Designing a minibinder against a TetR/AcrR family regulator

The target is a TetR/AcrR family transcriptional regulator from Actinomycetes.

Target sequence: MSSTNAAVAKQPPAGPRAEAKRRAIVTAARELFLREGFEVSVDAIASAAGVSKVTVYNHFGSKEALFIGVIKDSLDAPLGGALVTAIDGLADADDLREALAAAAHAWVRGTRTNPDVLALRNVVSRELHRFPELGAAWQQAGPERHHPAVADALRRLVDQGRLDIPDIEVAILQLYSLLLYPHLVFSAYGTTIDDDLTERLIAGGVDMFLGHYTPRLTKP

Starting binder sequence: MTAEELRRFLISRLESLARFYEERGDEALRRQYVEPLIELVRSADEEQLRFLRSLISIEFSAAIAAS

Co-folded model of the target and the binder:
């Protein structure tokens, strides 16, 4: 009877004990990525988590996937279903300004809920030259994760004639610049934007975006 | 300050921020943050320029304070 050595993609471990190990790995990885950067070894992470290196790879598959997992652990809940629903519903809203402001508010507040997220962006910024894969990891798991949903919502608003956007990708980057990146800038320099200013920046950024992309009426 | 004087001022400040990020090696913030704002400033009306001045001023002050 011959034994098959065919490589089969392993499923992540499951169950309460496996979930406890996954949480320990994520906690250790977050602390070490923030302290030591992406160069920190999987061995060091495993040791800090109290598991073997094999256990880390069984749960995540790679160091890049572990970094993604750390970001997701911080952002999946605050940037989850309610925000996705708000984005998907933008084109159905009677009051677009109110709907966009609500989505922007949820997005900005959700991103700011865990300061480790903004600090991990600083790790990406410092390490990107050496580890180009971190850019894609950030886009997949970070606050820009909803890019395709935003693009779809904006295209639907253009199809309805409610917005006039020649370049959807530029418009999305302008939303990031108006709404998110001020908080990344302050975090990179060890400061934060207070709540009152945050609310004014969200309202002003939404008004700026809509004022820029609201179509002009055709004159008779 | 006229709207056109304010526009030129804001573009100059954003070009300085772009150089700042370039020198630090953060091409993502330059391309994804600063350059999209330059485009908004070029097409902004007077009220929009006043908002963009507020936004850019606080970002520039944060970058300078950390230097």

All structures and outcomes here come from computer prediction, with nothing measured in the laboratory.

The first trial mutates binder Phe20 to Leu, and predicted binding is essentially unchanged. Phe20, in helix 1, only grazes target Tyr189, and the smaller leucine makes no consistent contact with the target. The aromatic ring appears to contribute little, and the starting design remains the parent sequence.

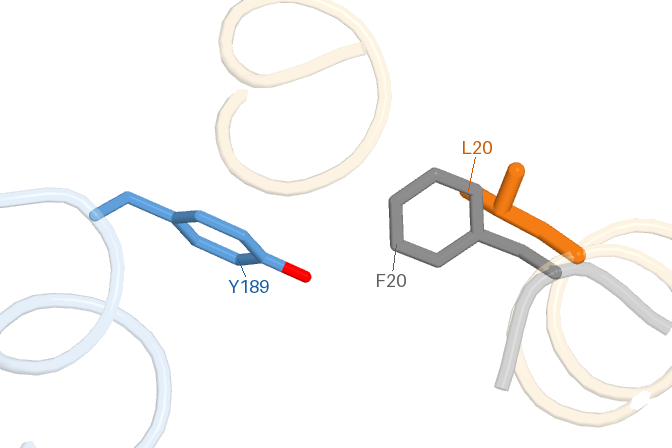
Phe20 to Leu near target Tyr189, with the old side chain in gray, the new one in orange and target residues in blue. Here and below, any dashes link polar atoms that lie close in one sampled model; the description keeps to bonds found in a majority of the models.

Trial 2 changes Gln48 to Leu, which is predicted to weaken binding greatly. In helix 3, Gln48 rests against target Met208, whereas the mutant cannot be placed reliably on the target. Leucine would seem a natural partner for methionine, so the original contact does not explain the loss.

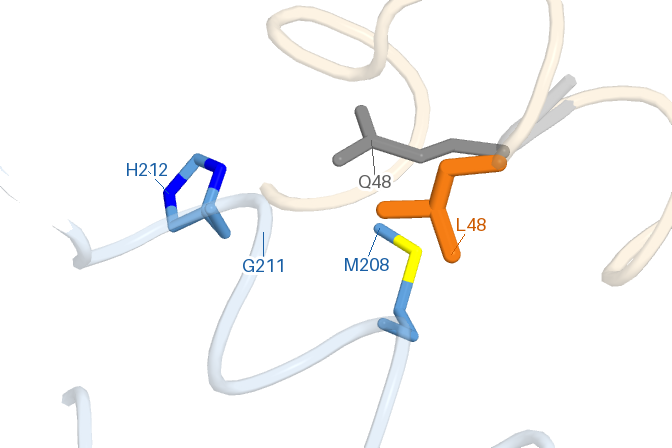
Gln48 to Leu, overlaid on the parent's pose, with target Met208, Gly211 and His212.

In trial 3, Leu55 to Trp gives a far poorer predicted binder. Leu55 lies in helix 3 against target Leu178 and Pro182, and with tryptophan the prediction finds no dependable binding arrangement. Both side chains are hydrophobic, so the likely problem is that the large, rigid indole does not fit.

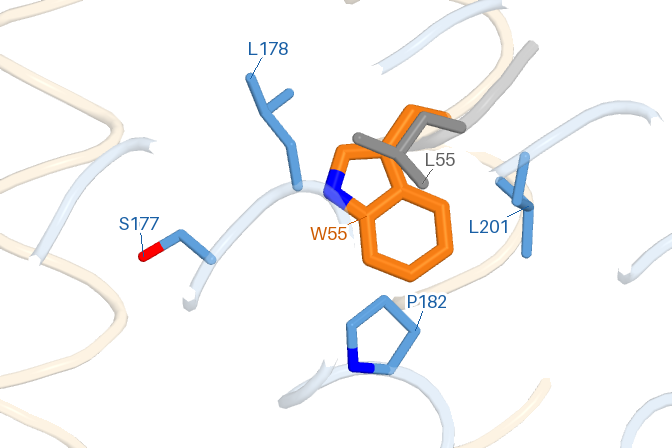
Leu55 to Trp beside target Ser177, Leu178, Pro182 and Leu201.

Trial 4 combines Ala44 to Leu with Phe51 to Thr and comes out far behind in the prediction. Binder Ala44, in a loop, only brushes target Met208, while Phe51 in helix 3 covers Leu201, Gly204, Gly205 and Met208. The mutant's placement is uncertain. Glycines leave a shallow surface that a ring can cover and threonine probably cannot, although either mutation could be responsible.

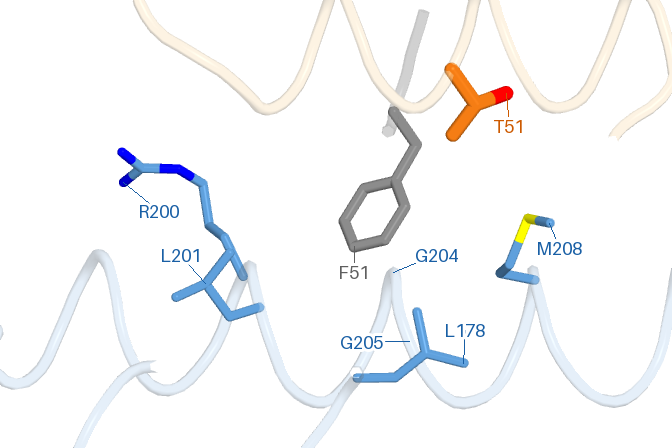
Phe51 to Thr, superimposed on the parent's pose, near target Leu201, Gly204, Gly205 and Met208.

Ala62 to Gln, in trial 5, is neither favored nor disfavored by the calculation. Ala62 in helix 4 touches target Phe186, and glutamine keeps that contact while also reaching Tyr189. There is apparently room for a longer side chain, but an added contact need not bring a gain.

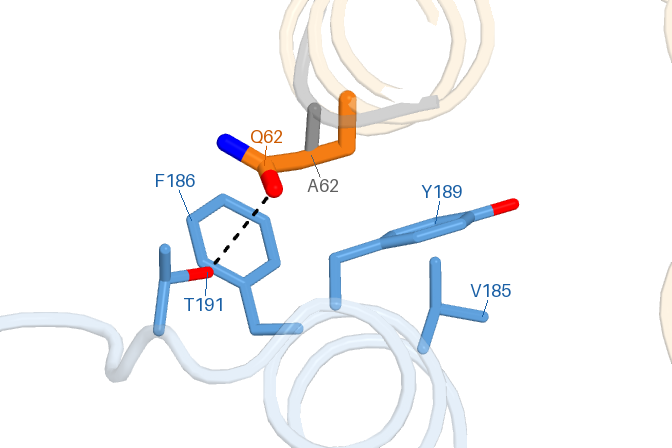
Ala62 to Gln with target Val185, Phe186 and Tyr189.

Trial 6 pairs Gln32 to His with Leu40 to Thr, and together they are predicted to diminish binding sharply. Both sit in helix 2. Gln32 lies against target Leu173 and Tyr181, hydrogen bonds to Tyr181, and makes a backbone hydrogen bond with Ser177. Leu40 nestles among target Gln174, Leu178, Met208 and His212. No reliable complex emerges for the mutant. Histidine may disturb the hydrogen bonding and threonine may leave a gap, but this trial cannot separate the two.

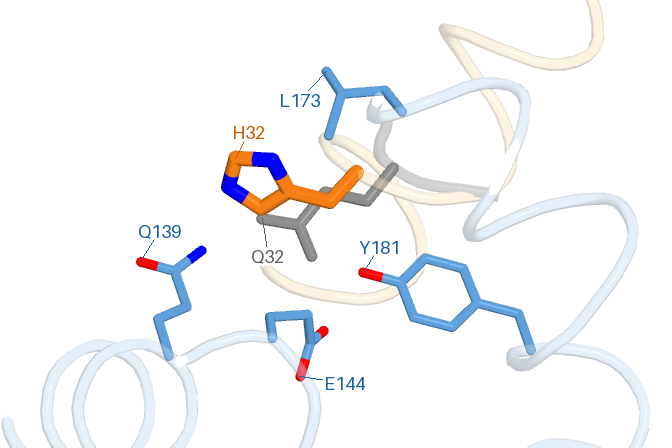
Gln32 to His with target Glu144, Leu173 and Tyr181.

Trial 7 replaces Leu29 with Gln and comes out level with the parent sequence in the prediction. Either residue at this helix 2 position makes only glancing contact with target Arg121 and Tyr181. That would explain why exchanging a hydrophobic side chain for a polar one matters so little.

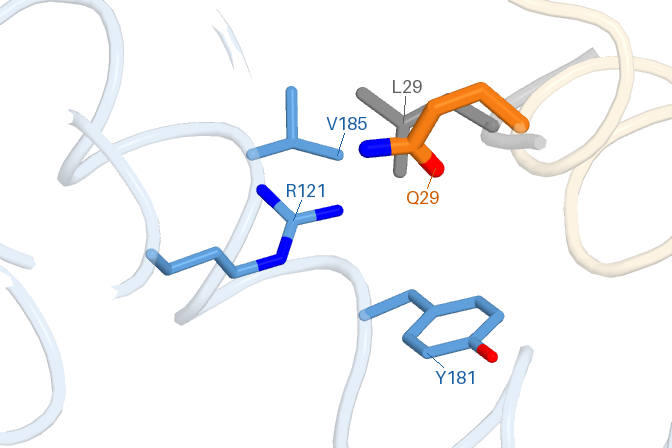
Leu29 to Gln near target Arg121, Tyr181 and Val185.

In trial 8, Phe51 to Lys is strongly disfavored by the calculation. The ring that covered target Leu201, Gly204, Gly205 and Met208 is gone, and the binder no longer settles into a credible position. Lysine probably brings a charge onto a nonpolar patch without supplying a flat face. This single mutation shows that position 51 is sensitive in its own right.

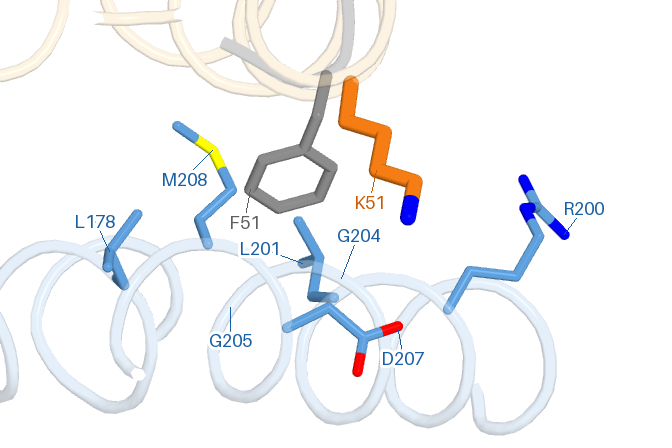
Phe51 to Lys with target Leu201, Gly204, Gly205, Asp207 and Met208.

Trial 9 mutates Leu40 to Asp, producing a much poorer predicted binder. Leucine fills the space between target Gln174, Leu178, Met208 and His212, while the aspartate mutant has no trustworthy docked structure. Burying a carboxylate beside leucine and methionine means stripping away its water with little compensation, a plausible cause of the loss.

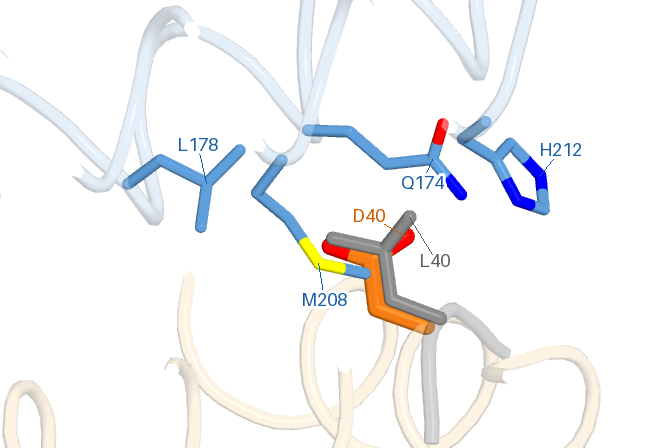
Leu40 to Asp, shown on the parent's pose, among target Gln174, Leu178, Met208 and His212.

Leu55 to Phe, in trial 10, is predicted to weaken binding substantially. Phenylalanine retains leucine's contacts with target Leu178 and Pro182 and adds Leu201, so the contacts alone do not account for the result. Taken with the tryptophan trial, it suggests that this site suits leucine's size and branched shape better than an aromatic ring.

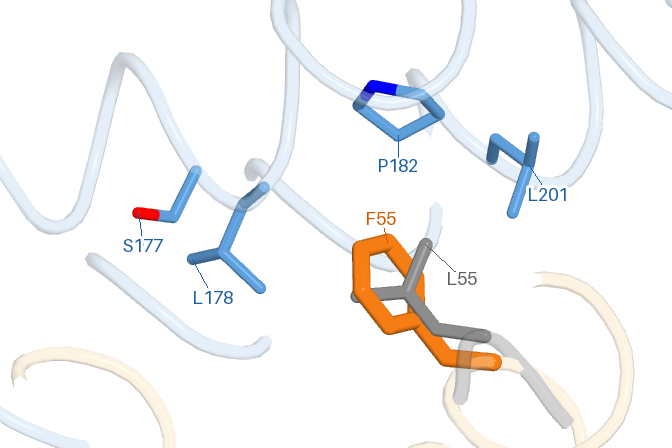
Leu55 to Phe beside target Leu178, Pro182 and Leu201.

Trial 11 makes two mutations, Tyr21 to Ser and Pro36 to Phe, and falls well behind in the prediction. Binder Tyr21 in helix 1 lightly touches target Val185 and Tyr189, and Pro36 in helix 2 sits against Leu173 and Gln174. The mutant's binding position is unresolved. Phenylalanine may crowd the target, or losing tyrosine may loosen the binder's own fold; neither is tested alone.

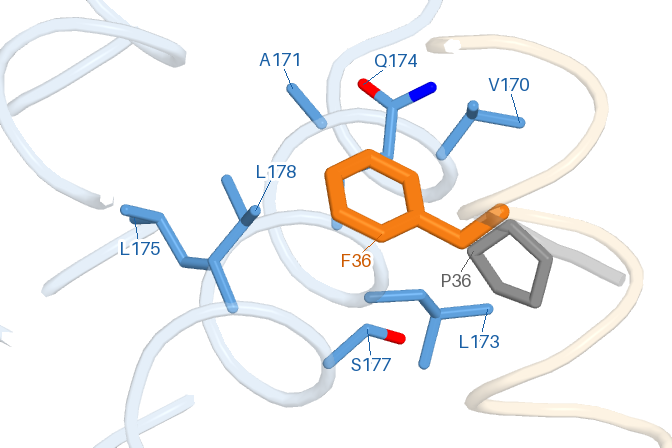
Pro36 to Phe, overlaid on the parent's pose, near target Leu173, Gln174 and Ser177.

Trial 12, Ala28 to Glu, leaves predicted binding about where it was. Ala28 in helix 2 skims target Arg121, and glutamate skims both Arg121 and Leu128. No salt bridge to the arginine appears, a reminder that placing opposite charges near each other does not ensure that they pair.

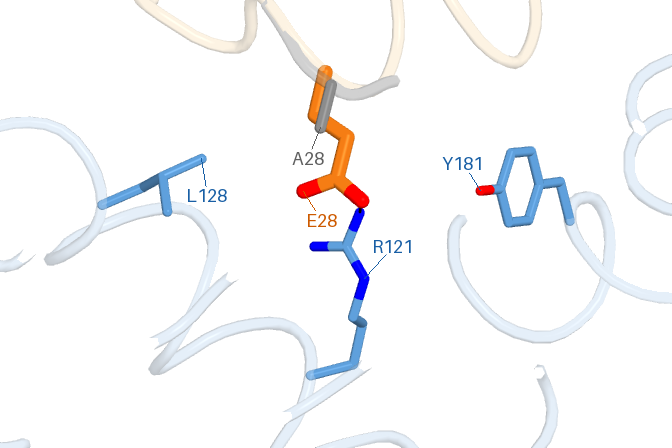
Ala28 to Glu near target Arg121, Leu128 and Tyr181.

In trial 13, Glu15 to Arg is about as good a predicted binder as the parent sequence. Neither side chain at this helix 1 position engages the target consistently, which probably explains why even a charge reversal is tolerated.

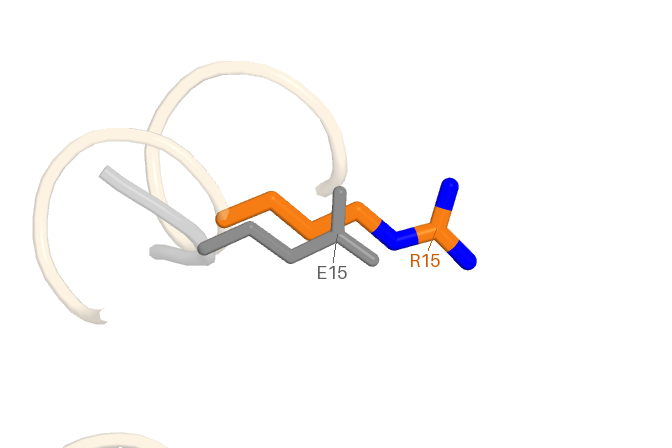
Glu15 to Arg, with no target residue close enough to be drawn.

Trial 14 changes Glu59 to Leu, which is predicted to boost binding. Glu59 in helix 3 touches only target Pro182, whereas leucine lies against Tyr181, Pro182 and Val185. A hydrophobic side chain probably suits this largely nonpolar patch better than a carboxylate does. The gain comes even though binder Glu39 loses its hydrogen bond to target Gln174. This mutant becomes the parent sequence.

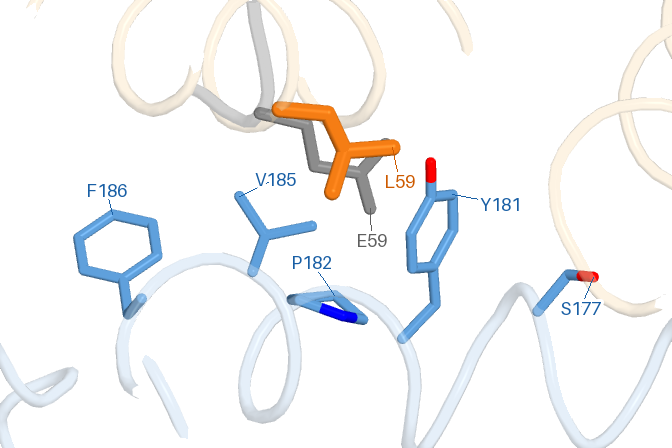
Glu59 to Leu with target Tyr181, Pro182 and Val185.

Trial 15 introduces Ser43 to Tyr, and the calculation shows no real preference. In the current parent, Ser43 in helix 2 has only slight contact with target His212. Tyrosine leans on that histidine more fully, and a backbone hydrogen bond appears between binder Pro36 and target Gln174. These additions bring no evident benefit, and serine stays.

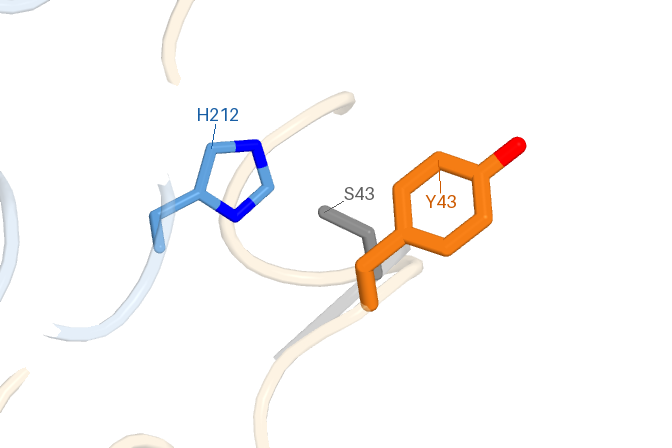
Ser43 to Tyr beside target His212.

Trial 16 combines Leu29 to Ala with Ala62 to Pro and comes out ahead in the prediction. In the parent, Leu29 now rests on target Arg121 and Ala62 on Val185 and Phe186. After mutation, Ala29 only grazes Arg121 and Pro62 has no persistent target contact, while binder Leu17 gains contact with target Tyr181. Since both mutated positions lose contact, the benefit may be indirect. Proline tends to interrupt helices, and a smaller residue at 29 could let the binder settle differently, but neither mutation can be credited alone. Both join Leu59 in the new parent sequence.

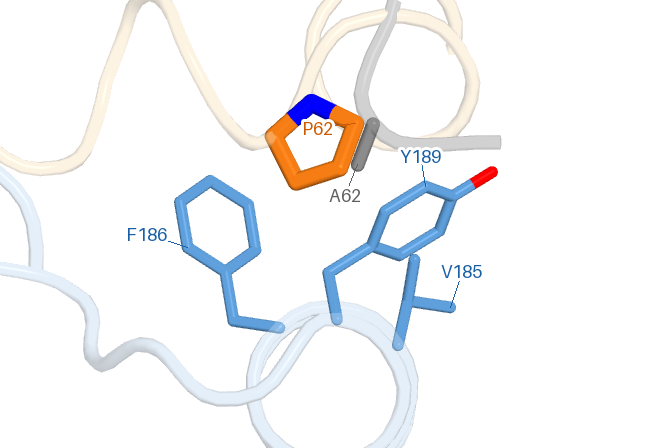
Ala62 to Pro near target Val185, Phe186 and Tyr189.

In trial 17, Leu40 to Gln is predicted to diminish binding severely. Leucine still sits among target Gln174, Leu178, Met208 and His212, and replacing it leaves no convincing complex. Glutamine is neutral, so aspartate's charge is unlikely to be the whole story at this position. The site more probably needs a well-fitting nonpolar side chain.

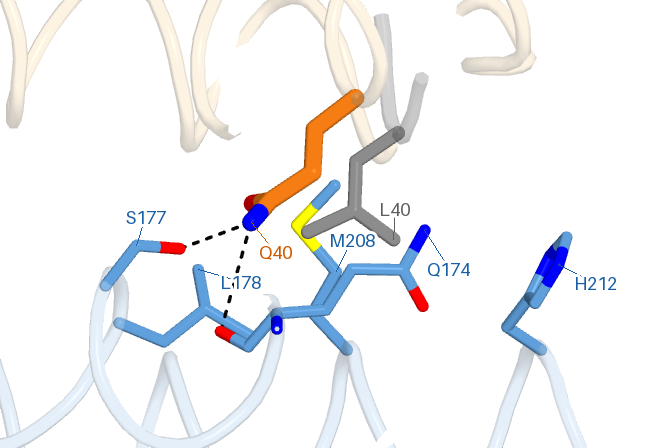
Leu40 to Gln among target Gln174, Leu178, Met208 and His212.

Trial 18 joins Leu40 to Asn with Phe51 to Thr, a pair heavily disfavored by the calculation. Leu40 gives up the same site, Phe51 no longer covers target Gly204, Gly205 and Met208, and the binder cannot be positioned with confidence. Making both of these Met208 neighbors small and polar fits the earlier losses, though their separate shares are unknown.

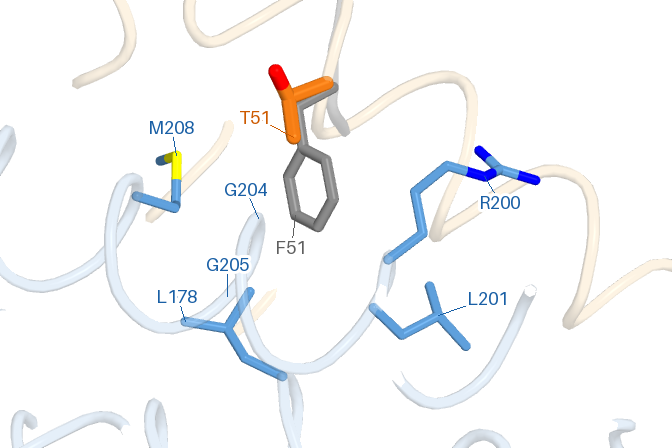
Phe51 to Thr, superimposed on the parent's pose, near target Gly204, Gly205 and Met208.

The best design overall is the one from trial 16, carrying Leu29 to Ala, Glu59 to Leu and Ala62 to Pro. It is a far better predicted binder than the starting design, and its interface is modelled with confidence.

Final binder sequence: MTAEELRRFLISRLESLARFYEERGDEAARRQYVEPLIELVRSADEEQLRFLRSLISILFSPAIAAS

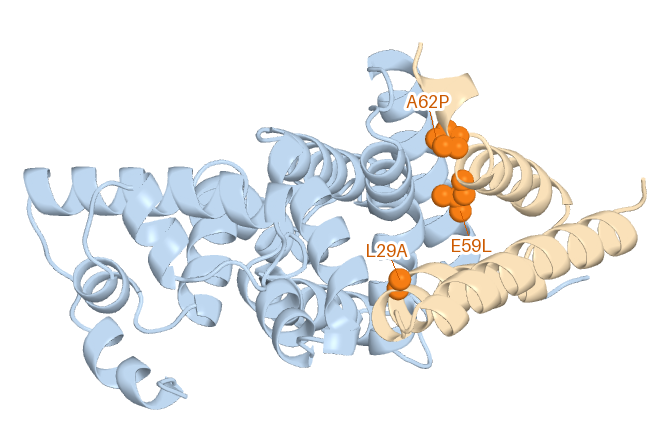
The final complex, with the target in pale blue, the binder in pale orange and side chains that differ from the start as orange spheres.

Against this target, the predictions favor a closely fitted hydrophobic center. On the binder, that means leucine at 40 against target Leu178 and Met208, phenylalanine at 51 over Gly204 and Gly205, leucine at 55 against Leu178 and Pro182, and leucine at 59 on Tyr181, Pro182 and Val185. Glutamine at 48, beside target Met208, is also worth keeping, although the reason is unclear.

Around that center, the final model has binder Leu17, Tyr21, Tyr33 and Val34 gathered on target Tyr181, with Pro36 against Leu173 and Ile58 against Phe186. Binder Asp26 forms a salt bridge with target Arg121, Gln32 and Tyr33 make backbone hydrogen bonds with Ser177, and Ser43 hydrogen bonds to His212. The individual importance of these contacts is not established.

The calculations favor Ala29 and Pro62 as a pair, and tolerate the single mutations tried at 15, 20, 28 and 43. They argue against polar or charged residues at 40 and 51, aromatic rings at 55 and leucine at 48. Hydrophobic character is favored where its shape fits, and extra bulk or contact alone does not improve predicted binding.